Side-chain substitutions in a nanobody designed against a nucleotidyl transferase domain

The target, from a Candidatus Uhrbacteria polymerase nucleotidyl transferase domain-containing protein: MDRTTVNLQPIIEEYVGDLSRTIAIDGIFLFGSYARGDVRKDSDVDLIVLSEDFSDMNFIERMILLSRARGKGMLEFPADIIGYTPEEFADIEKDSVIMRQAKKEGRFVWKRNNNGA

The starting nanobody: QVQLVESGGGLVQAGGSLRLSCAASGITSRISFMGWYRQAPGKERELVAGILTGTGVTYYADSVKGRFTISRDNAKNTVYLQMNSLKPEDTAVYYCAAAIDKYNLKRYWGQGTQVTVSS

Predicted starting complex, target first:
Amino acid sequence: MDRTTVNLQPIIEEYVGDLSRTIAIDGIFLFGSYARGDVRKDSDVDLIVLSEDFSDMNFIERMILLSRARGKGMLEFPADIIGYTPEEFADIEKDSVIMRQAKKEGRFVWKRNNNGA
Amino acid sequence: QVQLVESGGGLVQAGGSLRLSCAASGITSRISFMGWYRQAPGKERELVAGILTGTGVTYYADSVKGRFTISRDNAKNTVYLQMNSLKPEDTAVYYCAAAIDKYNLKRYWGQGTQVTVSS
């Protein structure tokens, strides 16, 4: 598969479905080379997954959960997937140069619909 | 065989500094995470600092923020923990850890290095 031309949206939607079996997803934020449009053969898909359910989990527990939830589409990609609560993410660029750049270049590719049930 | 080898522990006075190193060898899959845990007698092992190797994103426990810094040698599978402004409550065995294999994130542990901070 030529990853430089792949539409990520169906793959992200599948991943949200897979994750939703375990945690409630508030959003998926794409950053890095895929967000910049600077994708190379060995580029990682860099994702931040937002969930209030992470409040009781430490950093590596989140990483393991997120990695193991990958379905068929996501397994085609080398990916670094980071978990934050929405509250953690809202203020994270104050304390992280890396996350400041990520929030500047990245975008939400999925968000929970807040228009009611 | 994956091996993690820590070095740099020792005895230091409160307010002092130490720098821990951890070198990984025998790696056959991508390392996704490297970090440092610590365990004081009678306590559970706790994650102190970590770094994702792909993005460089770091994590610190609240008890060490502003005092400890994790860094990685980009050319090697080696991480460092710079520990400044050490306190007696930092006394523990410090273990290097790595998560390897992008699907399973199997964790590997070093044998540990003692850090003792005297008042």

The site combined a hydrophobic face (target Phe59, Ile60, Met63, Ile64 and Ile82) with an acidic pair, Asp44 and Asp80. The binder's Phe33, Leu52 and Leu105 lay against that face, while its Arg30 paired with the acids. Numbering is sequential along each chain and follows no antibody scheme. All structures and binding outcomes here are computed predictions, not measurements. Each mutant was compared with the reference, the best design up to that point.

Introduced into the starting design, Lys102Arg in CDR3 produced a large predicted gain in binding. The arginine kept the lysine's backbone hydrogen bond to target Ser67, added a salt bridge to Asp44 and packed on Pro78. Its longer reach and broad guanidinium group probably suited this acidic edge. The mutant became the reference.

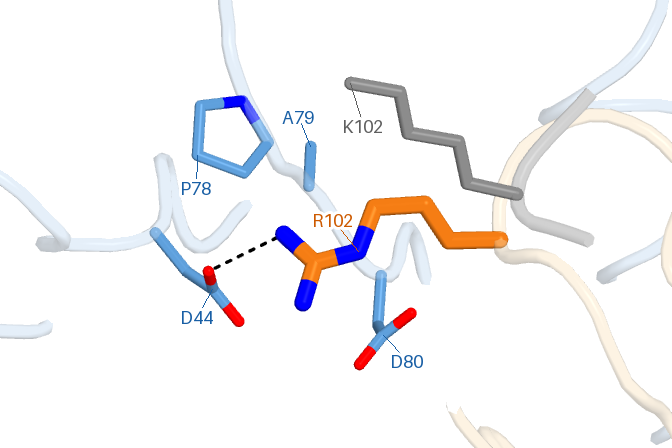
Lys102Arg near target Asp44, Pro78 and Asp80, with the old side chain gray, the new one orange and target residues blue. In every panel, a dashed line is a polar contact in that particular model; the text goes by what most predictions agree on, which may be fewer bonds.

With Tyr59Glu in CDR2, predicted affinity fell. Tyrosine had packed on target Phe59; glutamate touched Asn58 as well and hydrogen-bonded to the Phe59 backbone. However, binder Val57 left target Ile82 and CDR3 lost backbone hydrogen bonds, which may have outweighed the new bond.

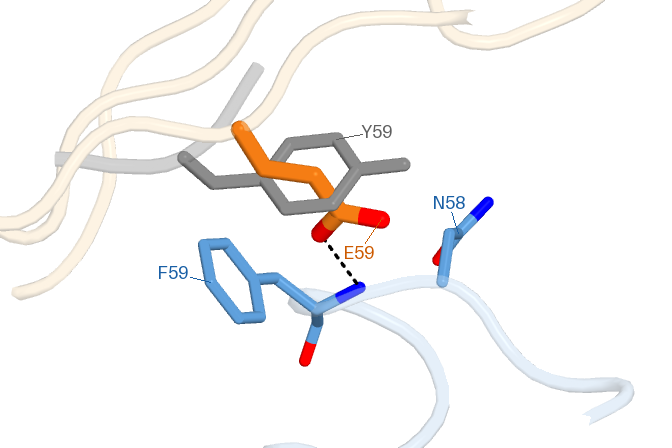
Tyr59Glu beside target Asn58 and Phe59.

The modelled effect of Arg30Tyr, Leu52Phe, Val57Met and Tyr59Arg together was a sharp reduction in binding. No reliable pose emerged. The set removed the charge that paired with target Asp44 and Asp80 and enlarged side chains facing Phe59 and Ile82, but no single cause could be identified.

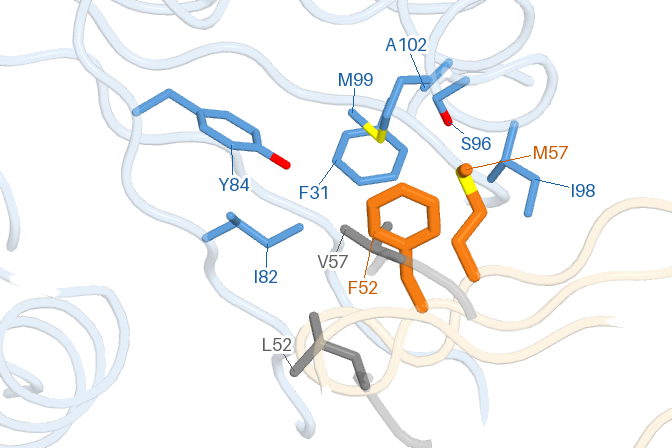
Leu52Phe and Val57Met near target Phe31, Ile82, Tyr84 and Met99.

Given Thr55Val, Gly56Asp and Asn104Lys, the binder was expected to bind much worse. Val55 packed on target Phe31, Asp80 and Ile82, where threonine had only grazed the surface, and Asp56 remained peripheral. Lys104 lost the asparagine's backbone bond to target Arg68 and found no stable partner. These contacts did not readily explain so large a drop.

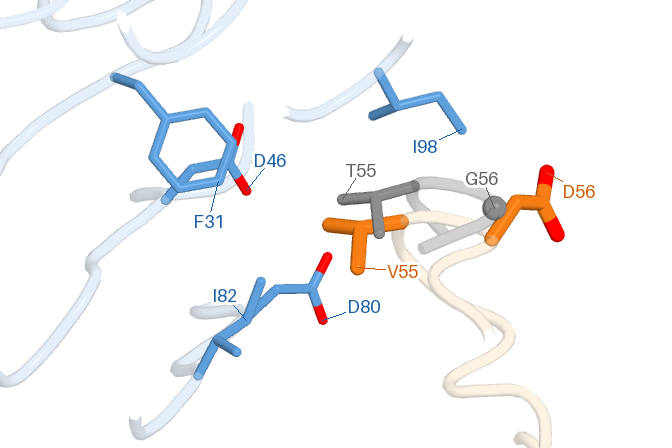
Thr55Val and Gly56Asp near target Phe31, Asp80, Ile82 and Ile98.

Phe33Tyr in CDR1 produced a large loss in predicted binding. The ring still packed on target Phe59 and Ile60 and now reached Met63. The likely cost was burying a hydroxyl among hydrophobic side chains that offered it no hydrogen bond.

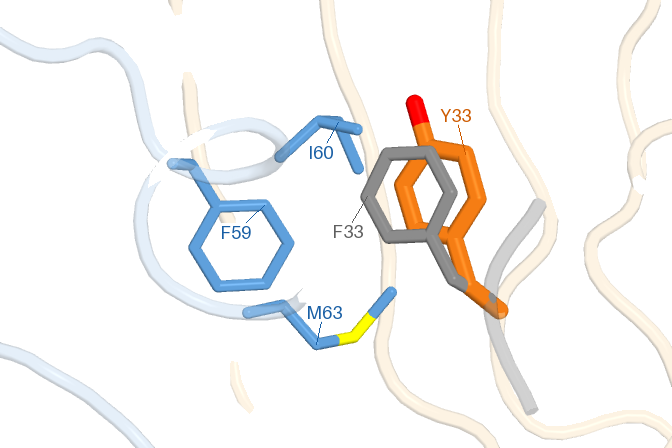
Phe33Tyr against target Phe59, Ile60 and Met63.

When the binder carried Phe33Ile, Val57Thr and Ala99Gly, its computed affinity fell steeply, and it could not be placed with confidence. These positions had faced target Phe59, Ile60 and Ile82. Each substitution removed nonpolar surface, a plausible shared cause.

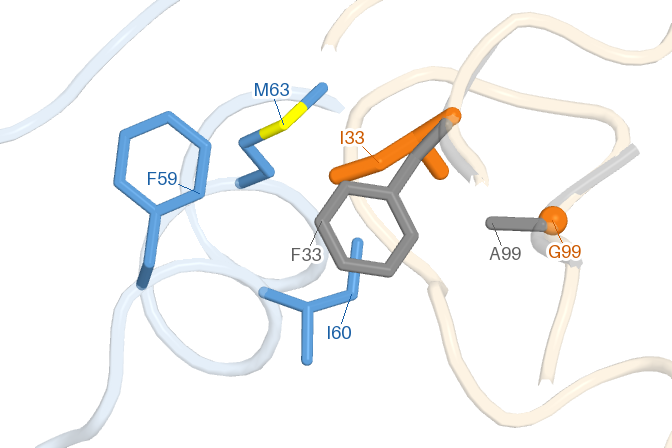
Phe33Ile and Ala99Gly, laid onto the earlier pose, near target Phe59, Ile60 and Met63.

For Ser32Arg in CDR1, modelled binding was reduced. Serine's hydrogen bond to target Asp80 gave way to salt bridges with Asp44 and Asp80, but binder Arg30 lost its own bridge to Asp80. In this background, the neighboring arginines may have competed for the same acids.

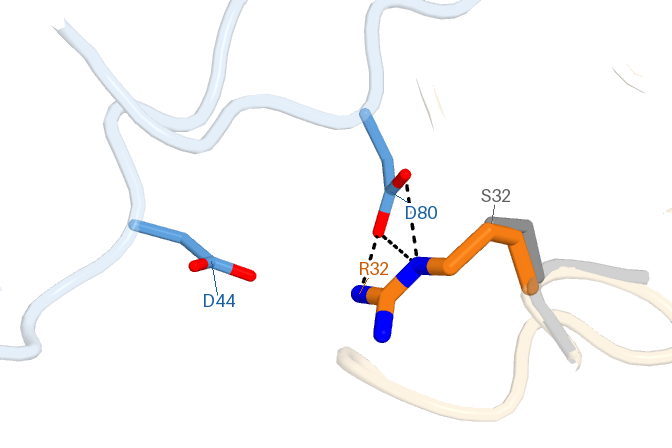
Ser32Arg beside target Asp44 and Asp80.

With Arg102Trp, the binder was predicted to bind much worse. Tryptophan kept the backbone bond to target Ser67 and packed on Met63, but gave up the Asp44 salt bridge and the Pro78 contact. Bulk apparently could not replace arginine's polar reach.

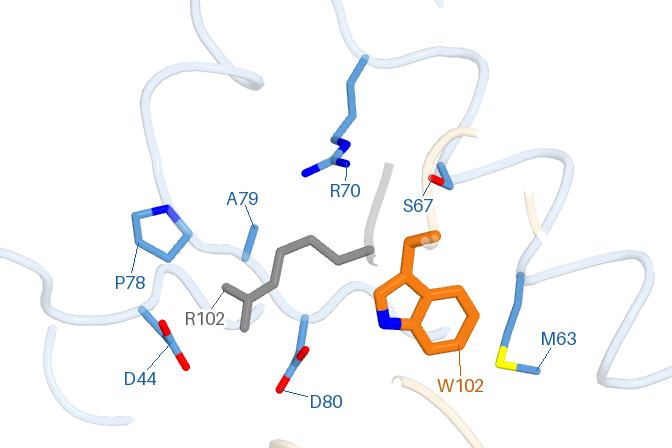
Arg102Trp among target Asp44, Met63, Ser67 and Pro78.

Introduced together, Thr55Val, Gly56Asp and Tyr59Glu produced a predicted gain in binding. Val55 settled among target Phe31, Ile82, Ile98 and Met99, with a backbone bond to Ser96, while Asp56 stayed at the rim. Glu59 hydrogen-bonded to the backbone of target Phe59 and Ile60, near the start of a helix, where a carboxylate is well suited. Each substitution had appeared in a losing mutant, so the benefit seemed to depend on the combination. All were carried into the new reference.

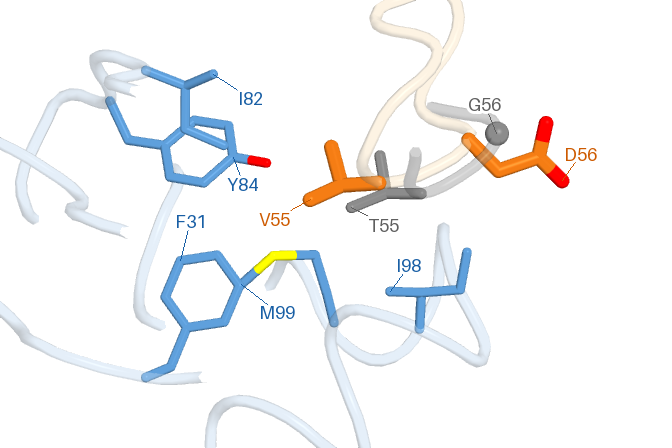
Thr55Val and Gly56Asp near target Phe31, Ile82, Ile98 and Met99, with the old binder laid onto the new pose.

When the binder carried Ser32Arg, Asn104Lys and Arg107Leu, its predicted affinity held about steady. Arg32 turned serine's faint contacts into salt bridges with target Asp44 and Asp80 and packing on Met63. Leu107 firmed up a contact with Ile60, and Lys104 remained marginal. The added contacts brought no clear benefit, and the reference stood.

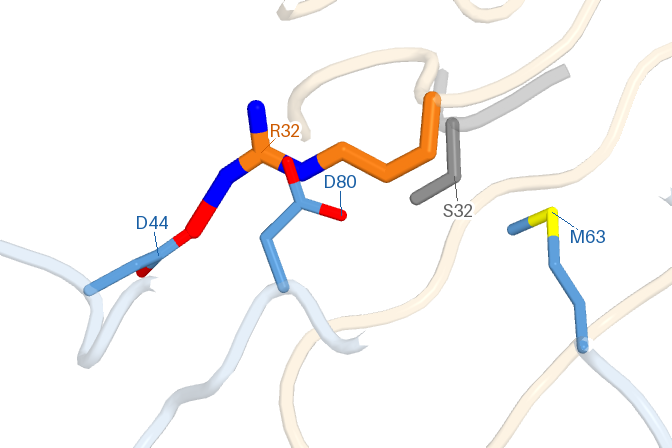
Ser32Arg near target Asp44, Met63 and Asp80.

The computed effect of Arg30Glu, Val55Leu and Glu59Ser was much weaker binding. Glu30 lost the bridge to target Asp44 and might have been repelled by it. Leu55 no longer engaged Ser96, Ile98 or Met99, and Ser59 lacked glutamate's bonds to the target backbone. Any of these could have contributed.

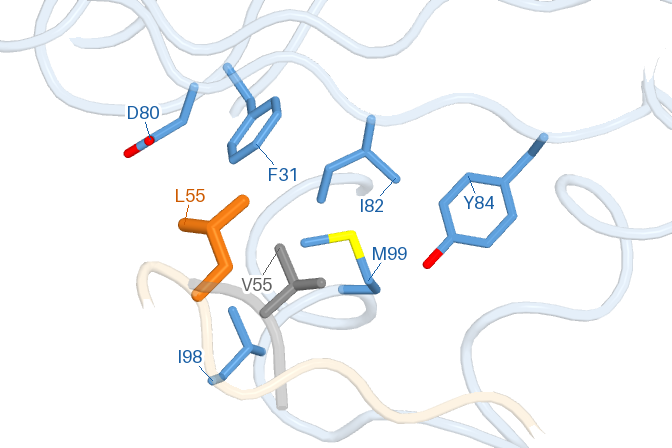
Val55Leu near target Phe31, Ile82, Ile98 and Met99.

Given Phe33Leu, Val57Phe, Tyr103Asn and Leu105Val, the binder was expected to bind far worse. Leu33 and Phe57 touched more of the hydrophobic face, but binder Val55 lost target Phe31 and Ile98. Asn103 gave up the ring's packing on Leu75, Phe77 and Pro78, and Val105 withdrew from Met63 and Ile64. The smaller CDR3 side chains plausibly cost more than was gained elsewhere.

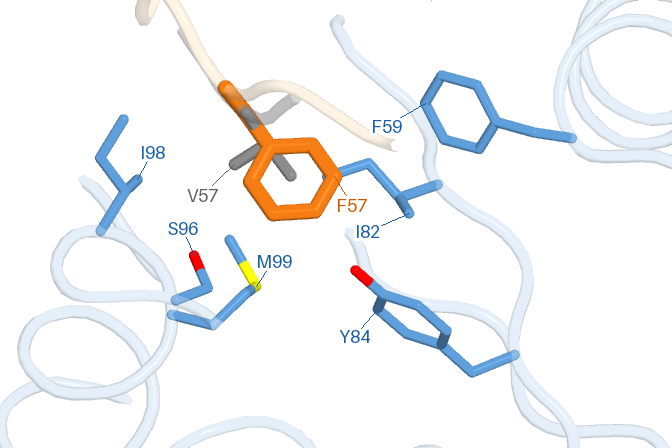
Val57Phe near target Phe59, Ile82, Tyr84 and Met99, with the old binder laid onto the new pose.

Ser29Asp, Asp56Gly and Glu59Tyr produced a large predicted loss. Position 29 made no lasting contact either way. Tyr59 packed on target Phe59 without glutamate's backbone bonds, and the unchanged binder Val55 lost Ile82, Ser96 and Ile98. This suggested that Glu59, Asp56 or both helped seat the valine.

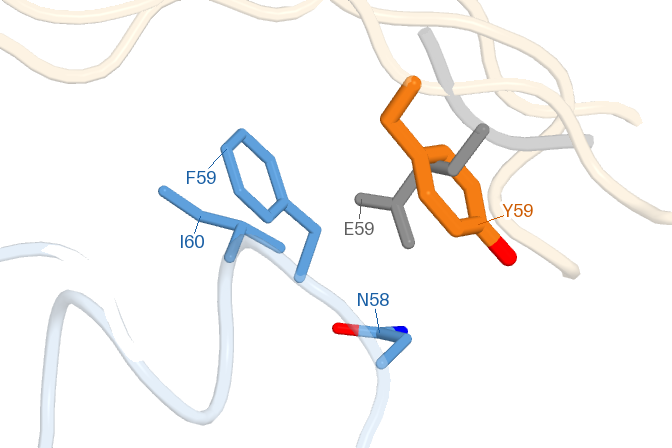
Glu59Tyr beside target Asn58, Phe59 and Ile60.

With Thr28Ile, Ser32Arg, Asp101Gly and Asn104Lys, predicted affinity rose. Arg32 bridged to target Asp44, packed on Met63 and Asp80, and hydrogen-bonded to the Ala79 backbone. Lys104 now packed on Leu75, while position 28 stayed out of contact. Gly101 surrendered aspartate's bonds to target Ser67 and Arg70, but may have let CDR3 settle, since binder Arg102 gained a main-chain bond with target Ala79. No substitution could be credited alone, and all entered the reference.

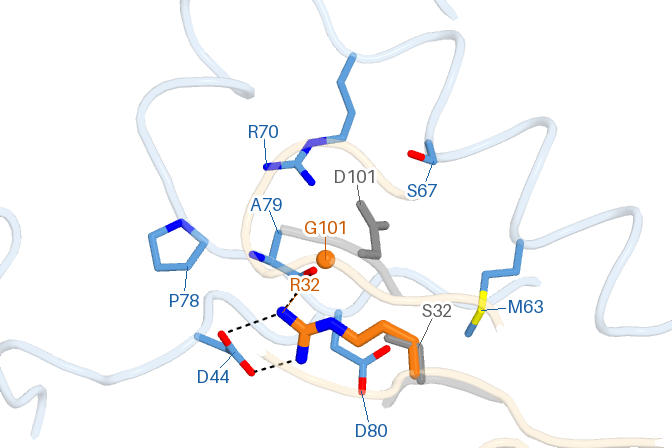
Ser32Arg and Asp101Gly near target Asp44, Ser67, Arg70 and Ala79.

For Arg30Trp, Arg102Lys, Tyr103Trp and Leu105Phe, modelled binding was sharply reduced. Trp30 lost the bridge to target Asp44, although Lys102 formed one in place of arginine's bond to the Asp42 backbone. Trp103 kept Phe77 and Pro78 but lost Arg70 and Glu76, and Phe105 shifted from Ser67 toward Ile60 and Ile64. The larger rings may have disturbed the fit.

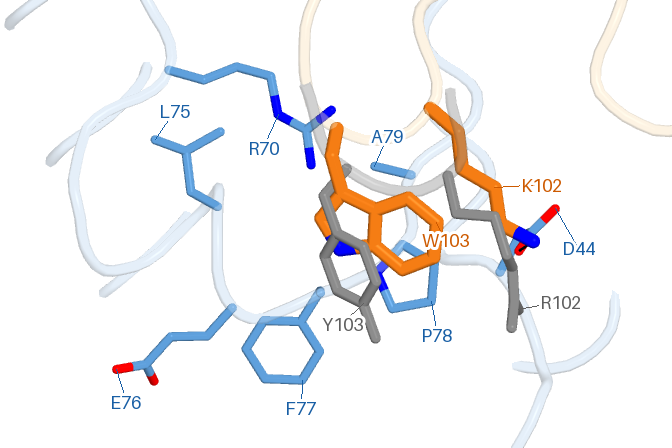
Tyr103Trp and Arg102Lys near target Asp44, Arg70, Phe77 and Pro78.

Given Arg32Glu, the binder was predicted to bind far worse, with no dependable pose. A carboxylate replaced the arginine that had engaged target Asp44, Ala79 and Asp80, so charge repulsion was the likely cause.

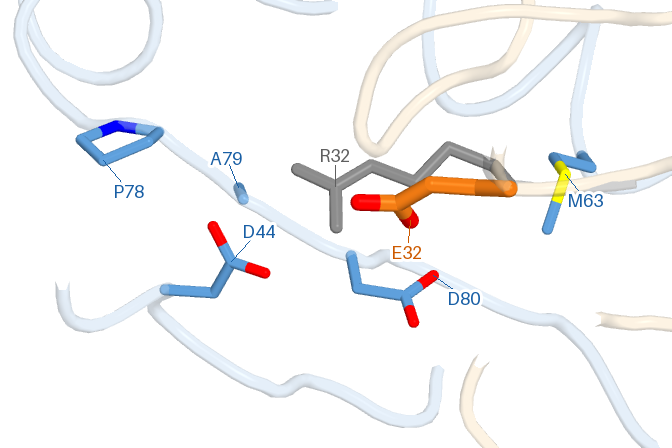
Arg32Glu, laid onto the earlier pose, near target Asp44, Ala79 and Asp80.

The best design carried Thr28Ile, Ser32Arg, Thr55Val, Gly56Asp, Tyr59Glu, Asp101Gly, Lys102Arg and Asn104Lys. Its interface was modelled with confidence, and its predicted binding was far better than the start's.

Its sequence: QVQLVESGGGLVQAGGSLRLSCAASGIISRIRFMGWYRQAPGKERELVAGILTGVDVTEYADSVKGRFTISRDNAKNTVYLQMNSLKPEDTAVYYCAAAIGRYKLKRYWGQGTQVTVSS

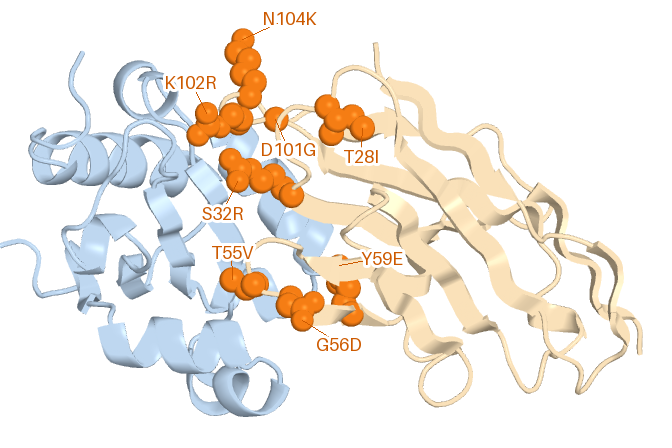
The final complex, with the target pale blue, the binder pale orange and side chains that differ from the start as orange spheres.

At the target's acidic edge around Asp44 and Asp80, the predictions favored arginine at binder positions 30, 32 and 102. The evidence was clearest at 102, whereas Arg32 appeared in an improved mutant only alongside other changes. On the hydrophobic face, they favored keeping Phe33, Leu52, Val57 and Leu105, with Tyr103 against target Phe77 and Pro78. In CDR2, they favored a compact Val55 among target Phe31, Ile82, Ile98 and Met99, combined with Asp56 and with Glu59 bonding to the target backbone.

The predictions disfavored an acid at binder position 32, a hydroxyl on the ring at 33 and tryptophan at 102. Mutants that replaced Arg30 or resized Tyr103 and Leu105 also fared poorly, though always with other substitutions present. Extra contacts alone were an unreliable guide, and the modelled gains in CDR2 came only when its substitutions were made together.